Interviewer: The target is a DUF86 domain-containing protein from Bacteroidota, possibly just one domain of it. The site is mostly helical, with a few loop residues, and the binder is an antibody Fv.

The target sequence is: MADDIKKFLQDILTCVVSIDIHLQNKRDYNLYTSNITIQRTVERELEIIGEAMNRVLLLKPDIEISFARIIVDLRNKVIHAYDAVNNDSIWKIIIKDIPILKAEVEALLKK

The starting antibody is: VH: QVQLQQSGAELSKPGASVKMSCKASGYTFTSYTMHWIKQRPGQGLEWIGYISAYYNYIEYNQNFKDKATLTADKSSSTAYMELSSLTSEDSAVYYCARARRYGDYWGQGTTLTVSS VL: DIQLTQSPSSLAVSAGDNVTMSCKSSQSLLHELTGENLLAWYQQKPGQSPKLLIYWASTRHSGVPDRFTGSGSGTDFTLTISRVQVEDLAIYYCHQDLLRDTFGGGTKLEIK

Backbone model:
Amino acid sequence: MADDIKKFLQDILTCVVSIDIHLQNKRDYNLYTSNITIQRTVERELEIIGEAMNRVLLLKPDIEISFARIIVDLRNKVIHAYDAVNNDSIWKIIIKDIPILKAEVEALLKK
Amino acid sequence: QVQLQQSGAELSKPGASVKMSCKASGYTFTSYTMHWIKQRPGQGLEWIGYISAYYNYIEYNQNFKDKATLTADKSSSTAYMELSSLTSEDSAVYYCARARRYGDYWGQGTTLTVSS
Amino acid sequence: DIQLTQSPSSLAVSAGDNVTMSCKSSQSLLHELTGENLLAWYQQKPGQSPKLLIYWASTRHSGVPDRFTGSGSGTDFTLTISRVQVEDLAIYYCHQDLLRDTFGGGTKLEIK
């Protein structure tokens, strides 16, 4: 029951840590907006988070993760972006949403 | 129960500095941003900035970047705002608010009076 | 920065009336990645801190009576209060979090 869900939840945490690494353990908006390689890499990590969340929702649709559907939809928008994704939108997700996601996933894994 | 307890009223002189606090309880302090909002008597709400203790990241309203300094202490779950070079225009109630994308819990406010 | 313009600046109504107030944004508040309109409404009663009523344009915060309804999208948003009660005497502010946070100038509601 929990093993597949735990794996996907751990994958989410791994991606959150990876975002910190790609941002050089900094929260520097100018660094992010001036470096296309960092932007594309962060977008890829968010895509993986969305896929892992989708897998969790398929197995446990009532899981206690705020905005779980929105996180899955983010993956779809990143994958299918015709134009460059808006950097301000991604940055706000990193600053405001990712810490809450991490805390909720950590709480679920420590049960 | 989420609670934000702000420090008491301040009376200061022009040119001085003041540091006020906002102690958080009832939630994981680092998961939410902490916003600071100014309200002068009879006036509306003016956003000062926010701090993320998770990232040690601060964003200021440009009008306050030379006036306000935001800090946070994770070990005490307390956010701080320091106002420098006080003038009578800084006399106001100052609120802290916990936010995700909206301020769902607010402190009771700290009244600052800058007297001549 | 995004400007939020609230109207009217004040109004007075009788208890039991329905009221509508407007918040207009200088640019769309639709978040392209999440699909949510990042507009919130706050109530500030005399001598109190602001309290959240509505977030994401139309989602009622926990404990808020259902007579408070948020609507609108893009640049035009409305707060409706049905069957206004004496305790609804307050100033109502809209707020956006799409870019750097800004507040509207407020709408003062008085009860006759």

How should we read the results?

Designer: All structures and binding effects are computed, not measured, and may be mistaken. H: and L: mark the antibody's heavy and light chains, each numbered sequentially, and target residues have no prefix. Each design is compared with the parent sequence, the best one so far.

Interviewer: What happens with H:Y57L in CDR-H2 plus L:L33F in CDR-L1?

Designer: Predicted affinity falls. H:Y57 lies against R27, W91 and I95 and hydrogen-bonds to W91, whereas leucine reaches only I95. L:F33 keeps much of leucine's hydrophobic patch but loses I93 and a backbone hydrogen bond to K77. Either mutation could be responsible.

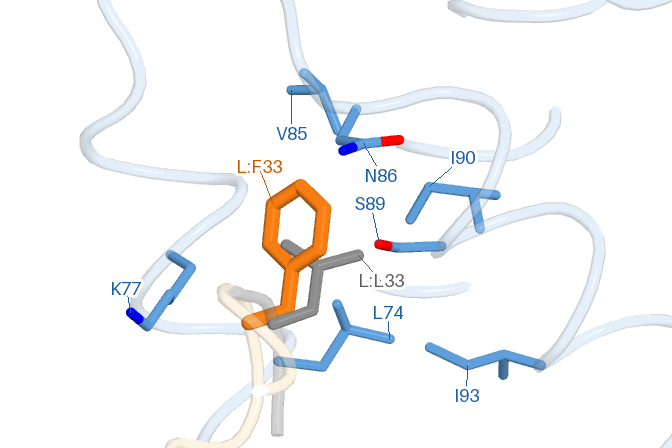
L:L33F is shown near L74, K77 and I90, with the old side chain gray, the new one orange and target residues blue. These views use one predicted model apiece and draw its polar contacts as dashes; the text follows the consensus of the predictions, so the two can differ.

Interviewer: And H:E59Y, in CDR-H2?

Designer: It is predicted to be harmful. Glutamate only grazes K92, and tyrosine finds no lasting contact. Losing a negative charge near that lysine may be the cost.

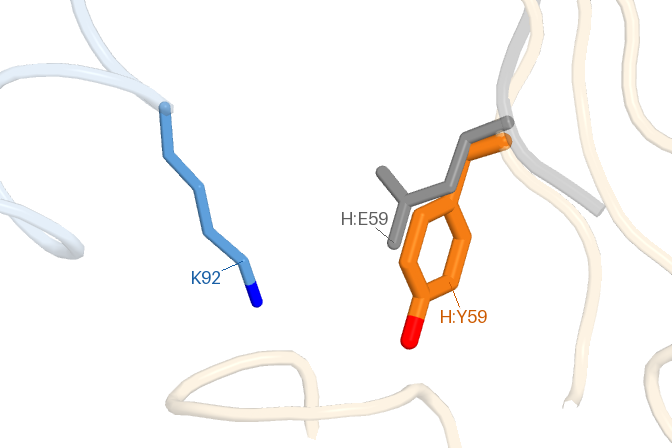
H:E59Y is shown with K92.

Interviewer: What about H:Y55I in the same loop?

Designer: It underperforms in silico. Tyrosine rests against R27, I94, I95 and P99, hydrogen-bonding to R27 and the I94 backbone. The mutant cannot be placed reliably, but an isoleucine side chain could make neither bond.

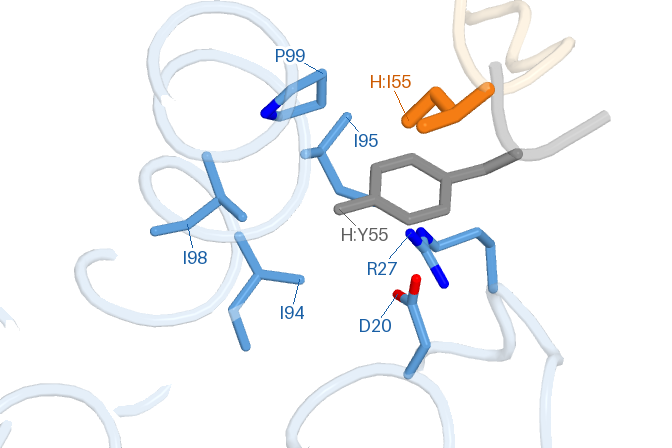
H:Y55I is shown among R27, I94, I95 and P99.

Interviewer: How does L:H31Y in CDR-L1 fare?

Designer: Predicted affinity rises, and it joins the parent sequence. Histidine touches only S89. Tyrosine keeps that contact, hydrogen-bonds to the S89 backbone and extends to K92 and I93, so its longer reach probably suits this stretch of helix.

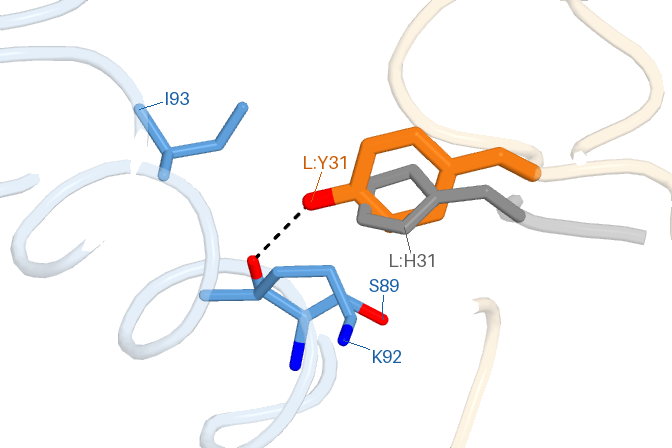
L:H31Y is shown beside S89, K92 and I93.

Interviewer: Suppose H:Y50K and H:Y57W come together in CDR-H2?

Designer: That gives a predicted loss. H:Y50 sits against I95 and K96, while lysine hardly reaches I95. H:W57 trades W91 and I95 for R27 and P99. The antibody also shifts, gaining interactions with E104 and E106 while H:Y32 leaves I100, so neither mutation can be singled out.

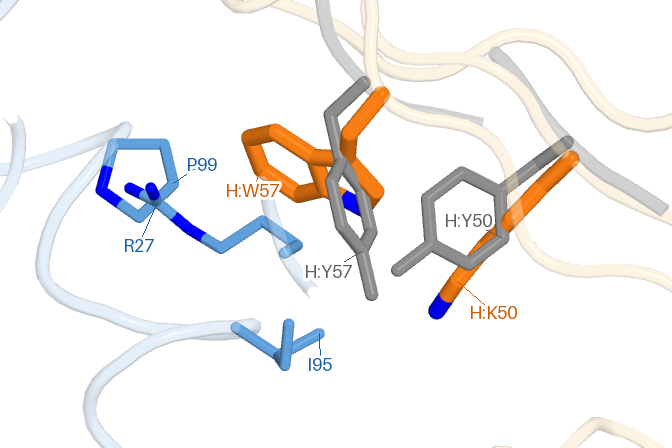
H:Y57W and H:Y50K are shown near R27, I95 and P99, with the old binder laid onto the new pose.

Interviewer: What about L:L33F paired with L:D101G in CDR-L3?

Designer: Predicted affinity falls sharply. In the parent sequence, L:L33 nestles among L74, V85, S89 and I90, and L:D101 just brushes K96. No dependable structure emerges to explain the result. Phenylalanine might crowd its site, while glycine removes a charge and might loosen its loop.

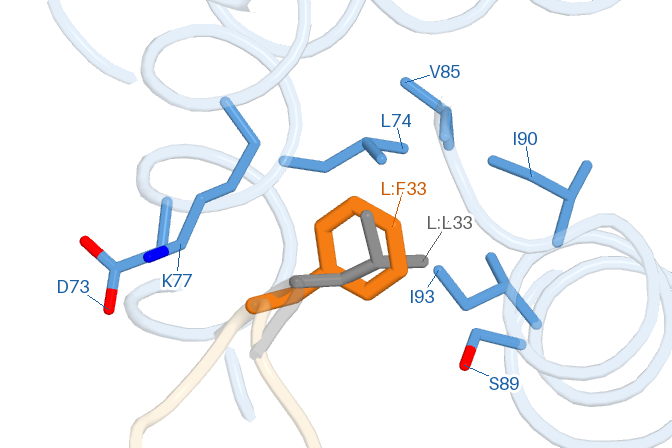
L:L33F is shown with L74, V85, S89 and I90.

Interviewer: And H:Y50T by itself?

Designer: It brings a large predicted loss. The mutant's placement is uncertain, but threonine is probably too short to replace a ring that covers both I95 and K96.

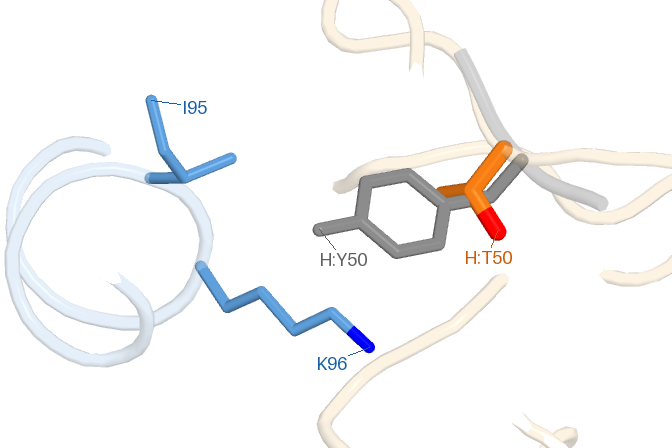
H:Y50T is shown beside I95 and K96.

Interviewer: What does L:L98Y do in CDR-L3?

Designer: It is predicted to be harmful. The backbone hydrogen bond from L:L98 to K92 gives way to a glancing contact. L:D97 gains a salt bridge with K92, but L:Y31 loses I93, suggesting that the larger ring disturbs its neighbours.

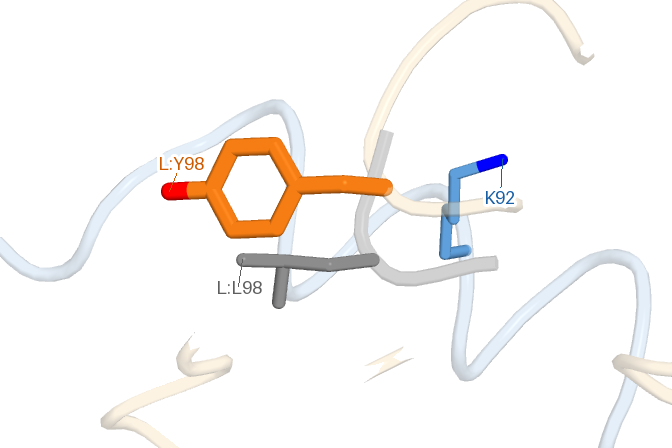
L:L98Y is shown with K92.

Interviewer: How about L:L33I?

Designer: It underperforms in silico. Both isomers touch L74, V85, S89 and I90, so the contacts don't explain it. Branching closer to the backbone may fit less comfortably.

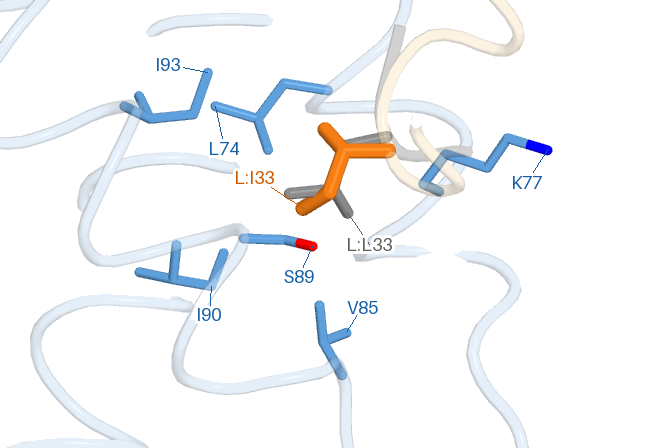
L:L33I is shown among L74, V85, S89 and I90.

Interviewer: What if H:Y55I is combined with H:R101Y in CDR-H3?

Designer: The predicted loss is large. H:I55 keeps R27 and P99 but gives up I94, I95 and both hydrogen bonds. H:Y101 replaces arginine's salt bridge to D97 with a hydrogen bond, and bonds to W91 and K102 disappear elsewhere. H:Y55I alone does less damage, in an earlier parent sequence, so H:R101Y may add to the cost.

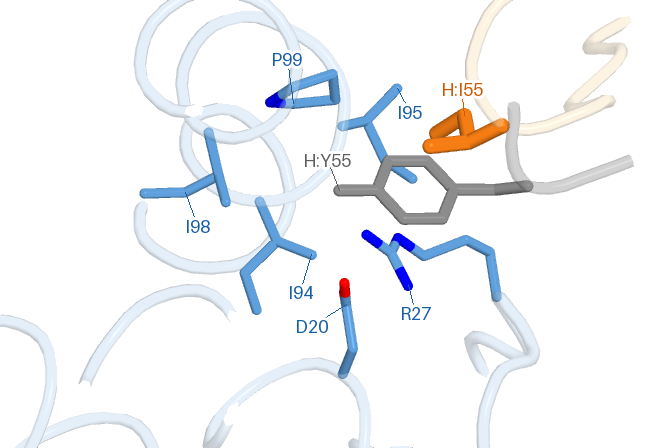
H:Y55I is shown near R27, I94, I95 and P99.

Interviewer: And L:T34S, in CDR-L1?

Designer: It is predicted to be harmless but no better, so threonine stays. Both residues touch I70, and the extra methyl group seems dispensable.

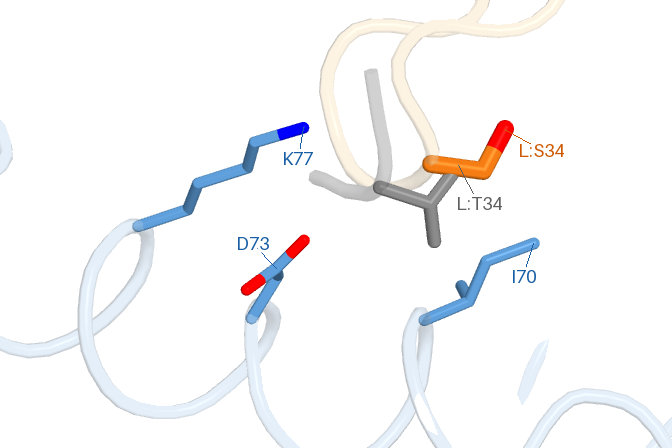
L:T34S is shown with I70, D73 and K77.

Interviewer: What comes of H:S31K in CDR-H1 with L:T34I?

Designer: Predicted affinity falls. H:K31 still meets I100, L:I34 still meets I70, and L:L33 even adds K77 and I93. These contacts offer no explanation and implicate neither mutation in particular.

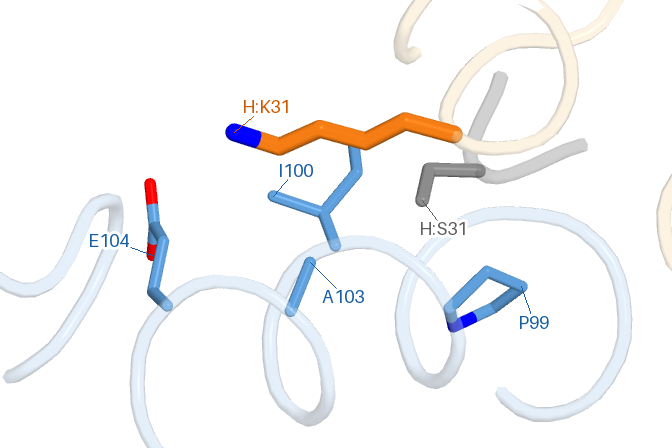
H:S31K is shown near P99, I100, A103 and E104.

Interviewer: How does H:Y57K compare?

Designer: It is a predicted loss. Lysine retains I95 but loses tyrosine's packing and hydrogen bond with W91. Leucine and tryptophan also lose W91 in their paired designs, which suggests that this interaction matters.

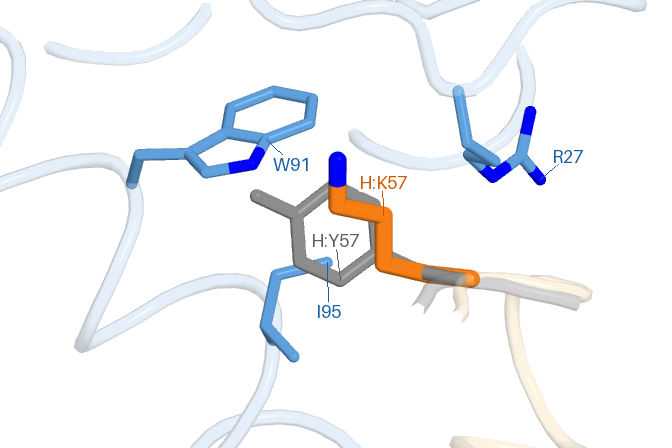
H:Y57K is shown beside R27, W91 and I95.

Interviewer: What about H:S31A?

Designer: It outperforms the parent sequence in silico and is carried forward. Serine and alanine both touch I100, so no new contact accounts for it. Dropping a hydroxyl beside a hydrophobic side chain may lower the cost of shedding water.

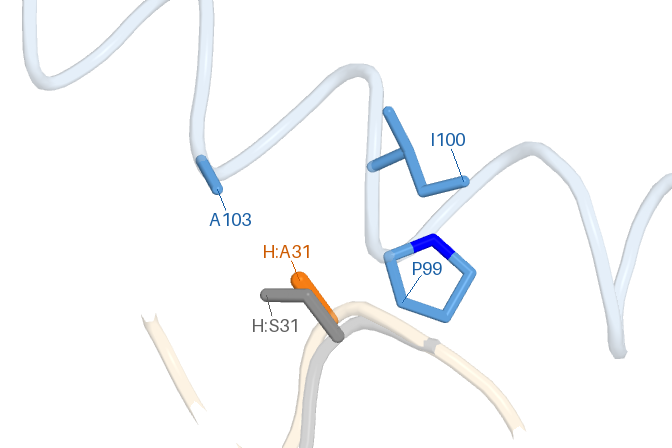
H:S31A is shown with P99, I100 and A103.

Interviewer: And L:T34V?

Designer: Predicted affinity is about level, and the mutation is not kept. Valine meets I70 as threonine does, so the hydroxyl also looks optional. Elsewhere, L:L33 gains I93 while L:L98 loses its backbone bond to K92.

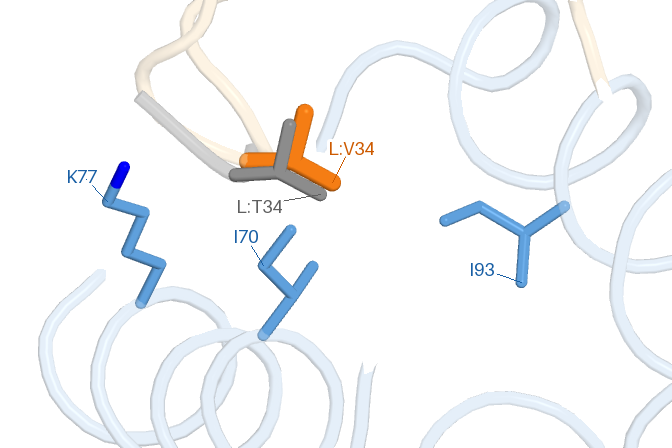
L:T34V is shown with I70, K77 and I93.

Interviewer: What is the effect of L:E32D in CDR-L1?

Designer: It is predicted to be helpful and enters the parent sequence. Aspartate preserves the charge and the backbone hydrogen bond to K77, and adds a hydrogen bond to S89. The shorter side chain apparently places its carboxylate better.

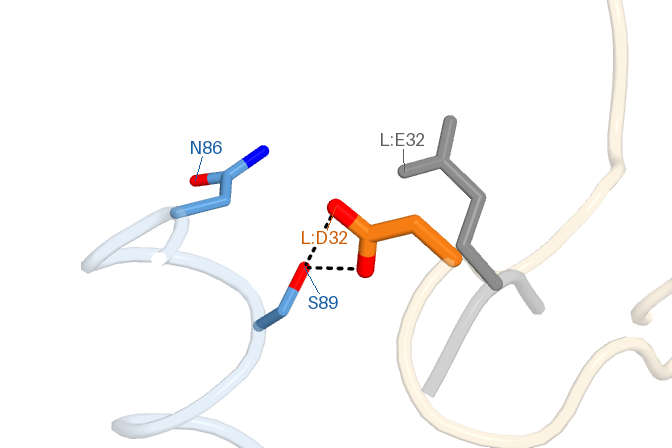
L:E32D is shown beside N86 and S89.

Interviewer: How do H:Y55R and L:D32S fare together?

Designer: They underperform in silico. H:R55 forms a salt bridge with D20, but abandons I94, I95, P99 and tyrosine's hydrogen bonds, and puts a positive charge beside R27. L:S32 keeps the backbone bond to K77 but loses the bond to S89. Both changes could contribute.

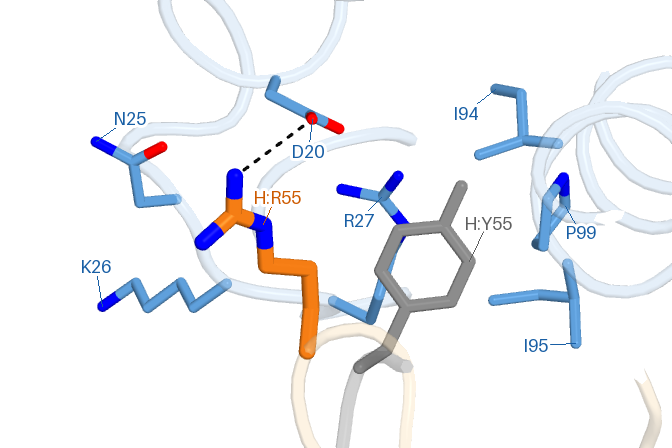
H:Y55R is shown near D20, N25, R27 and I95.

Interviewer: And H:S52Q in CDR-H2 with L:G35D in CDR-L1?

Designer: The pair gives a predicted gain, and both are kept. Neither original residue touches the target consistently. Now H:Q52 reaches I95 and P99, and L:D35 forms a salt bridge with K77. H:R100 also swaps a hydrogen bond to S66 for a salt bridge with D97, while H:Y54 loses its bond to D20 and its contact with P99. How the mutations share the credit is unknown.

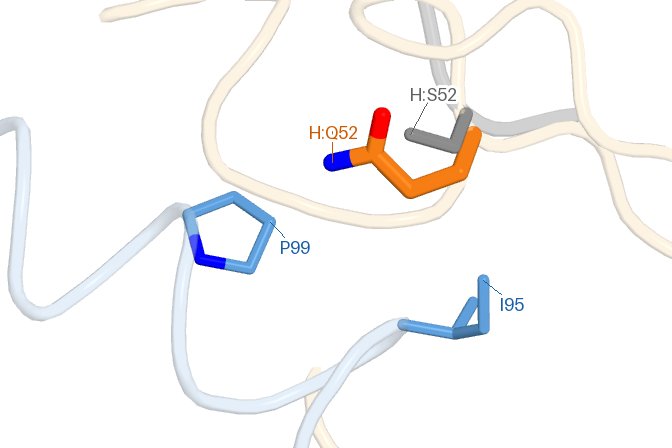
H:S52Q is shown beside I95 and P99.

Interviewer: Which design is best overall?

Designer: The one carrying H:S31A, H:S52Q, L:H31Y, L:E32D and L:G35D. It far outperforms the start in silico, and its interface is modelled with confidence.

Its sequence is: VH: QVQLQQSGAELSKPGASVKMSCKASGYTFTAYTMHWIKQRPGQGLEWIGYIQAYYNYIEYNQNFKDKATLTADKSSSTAYMELSSLTSEDSAVYYCARARRYGDYWGQGTTLTVSS VL: DIQLTQSPSSLAVSAGDNVTMSCKSSQSLLYDLTDENLLAWYQQKPGQSPKLLIYWASTRHSGVPDRFTGSGSGTDFTLTISRVQVEDLAIYYCHQDLLRDTFGGGTKLEIK

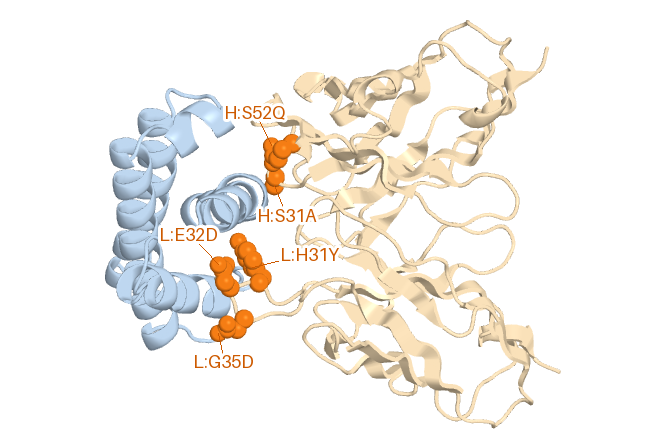
The whole final complex is shown with the target pale blue, the binder pale orange and side chains that differ from the start as orange spheres.

Interviewer: So what does this target want from a binder?

Designer: The predictions favor tyrosines against the helical surface from S89 to P99. H:Y50 covers I95 and K96, while H:Y55, H:Y57 and L:Y31 combine ring packing with hydrogen bonds. They also favor leucine at L:33 against L74 and I90, and a small nonpolar residue at H:31 beside I100.

Around these, the best model pairs opposite charges: L:D35 with K77, L:D97 with K96, and H:R100 and H:R101 with the target's D97. Aspartate is preferred to glutamate at L:32, and glutamine at H:52 is favored at least alongside L:D35. L:34 accepts serine, threonine or valine.

The predictions argue against replacing H:Y50, H:Y55 or H:Y57, reshaping L:L33, or adding tyrosine indiscriminately, since at H:59 and L:98 the ring finds little to hold.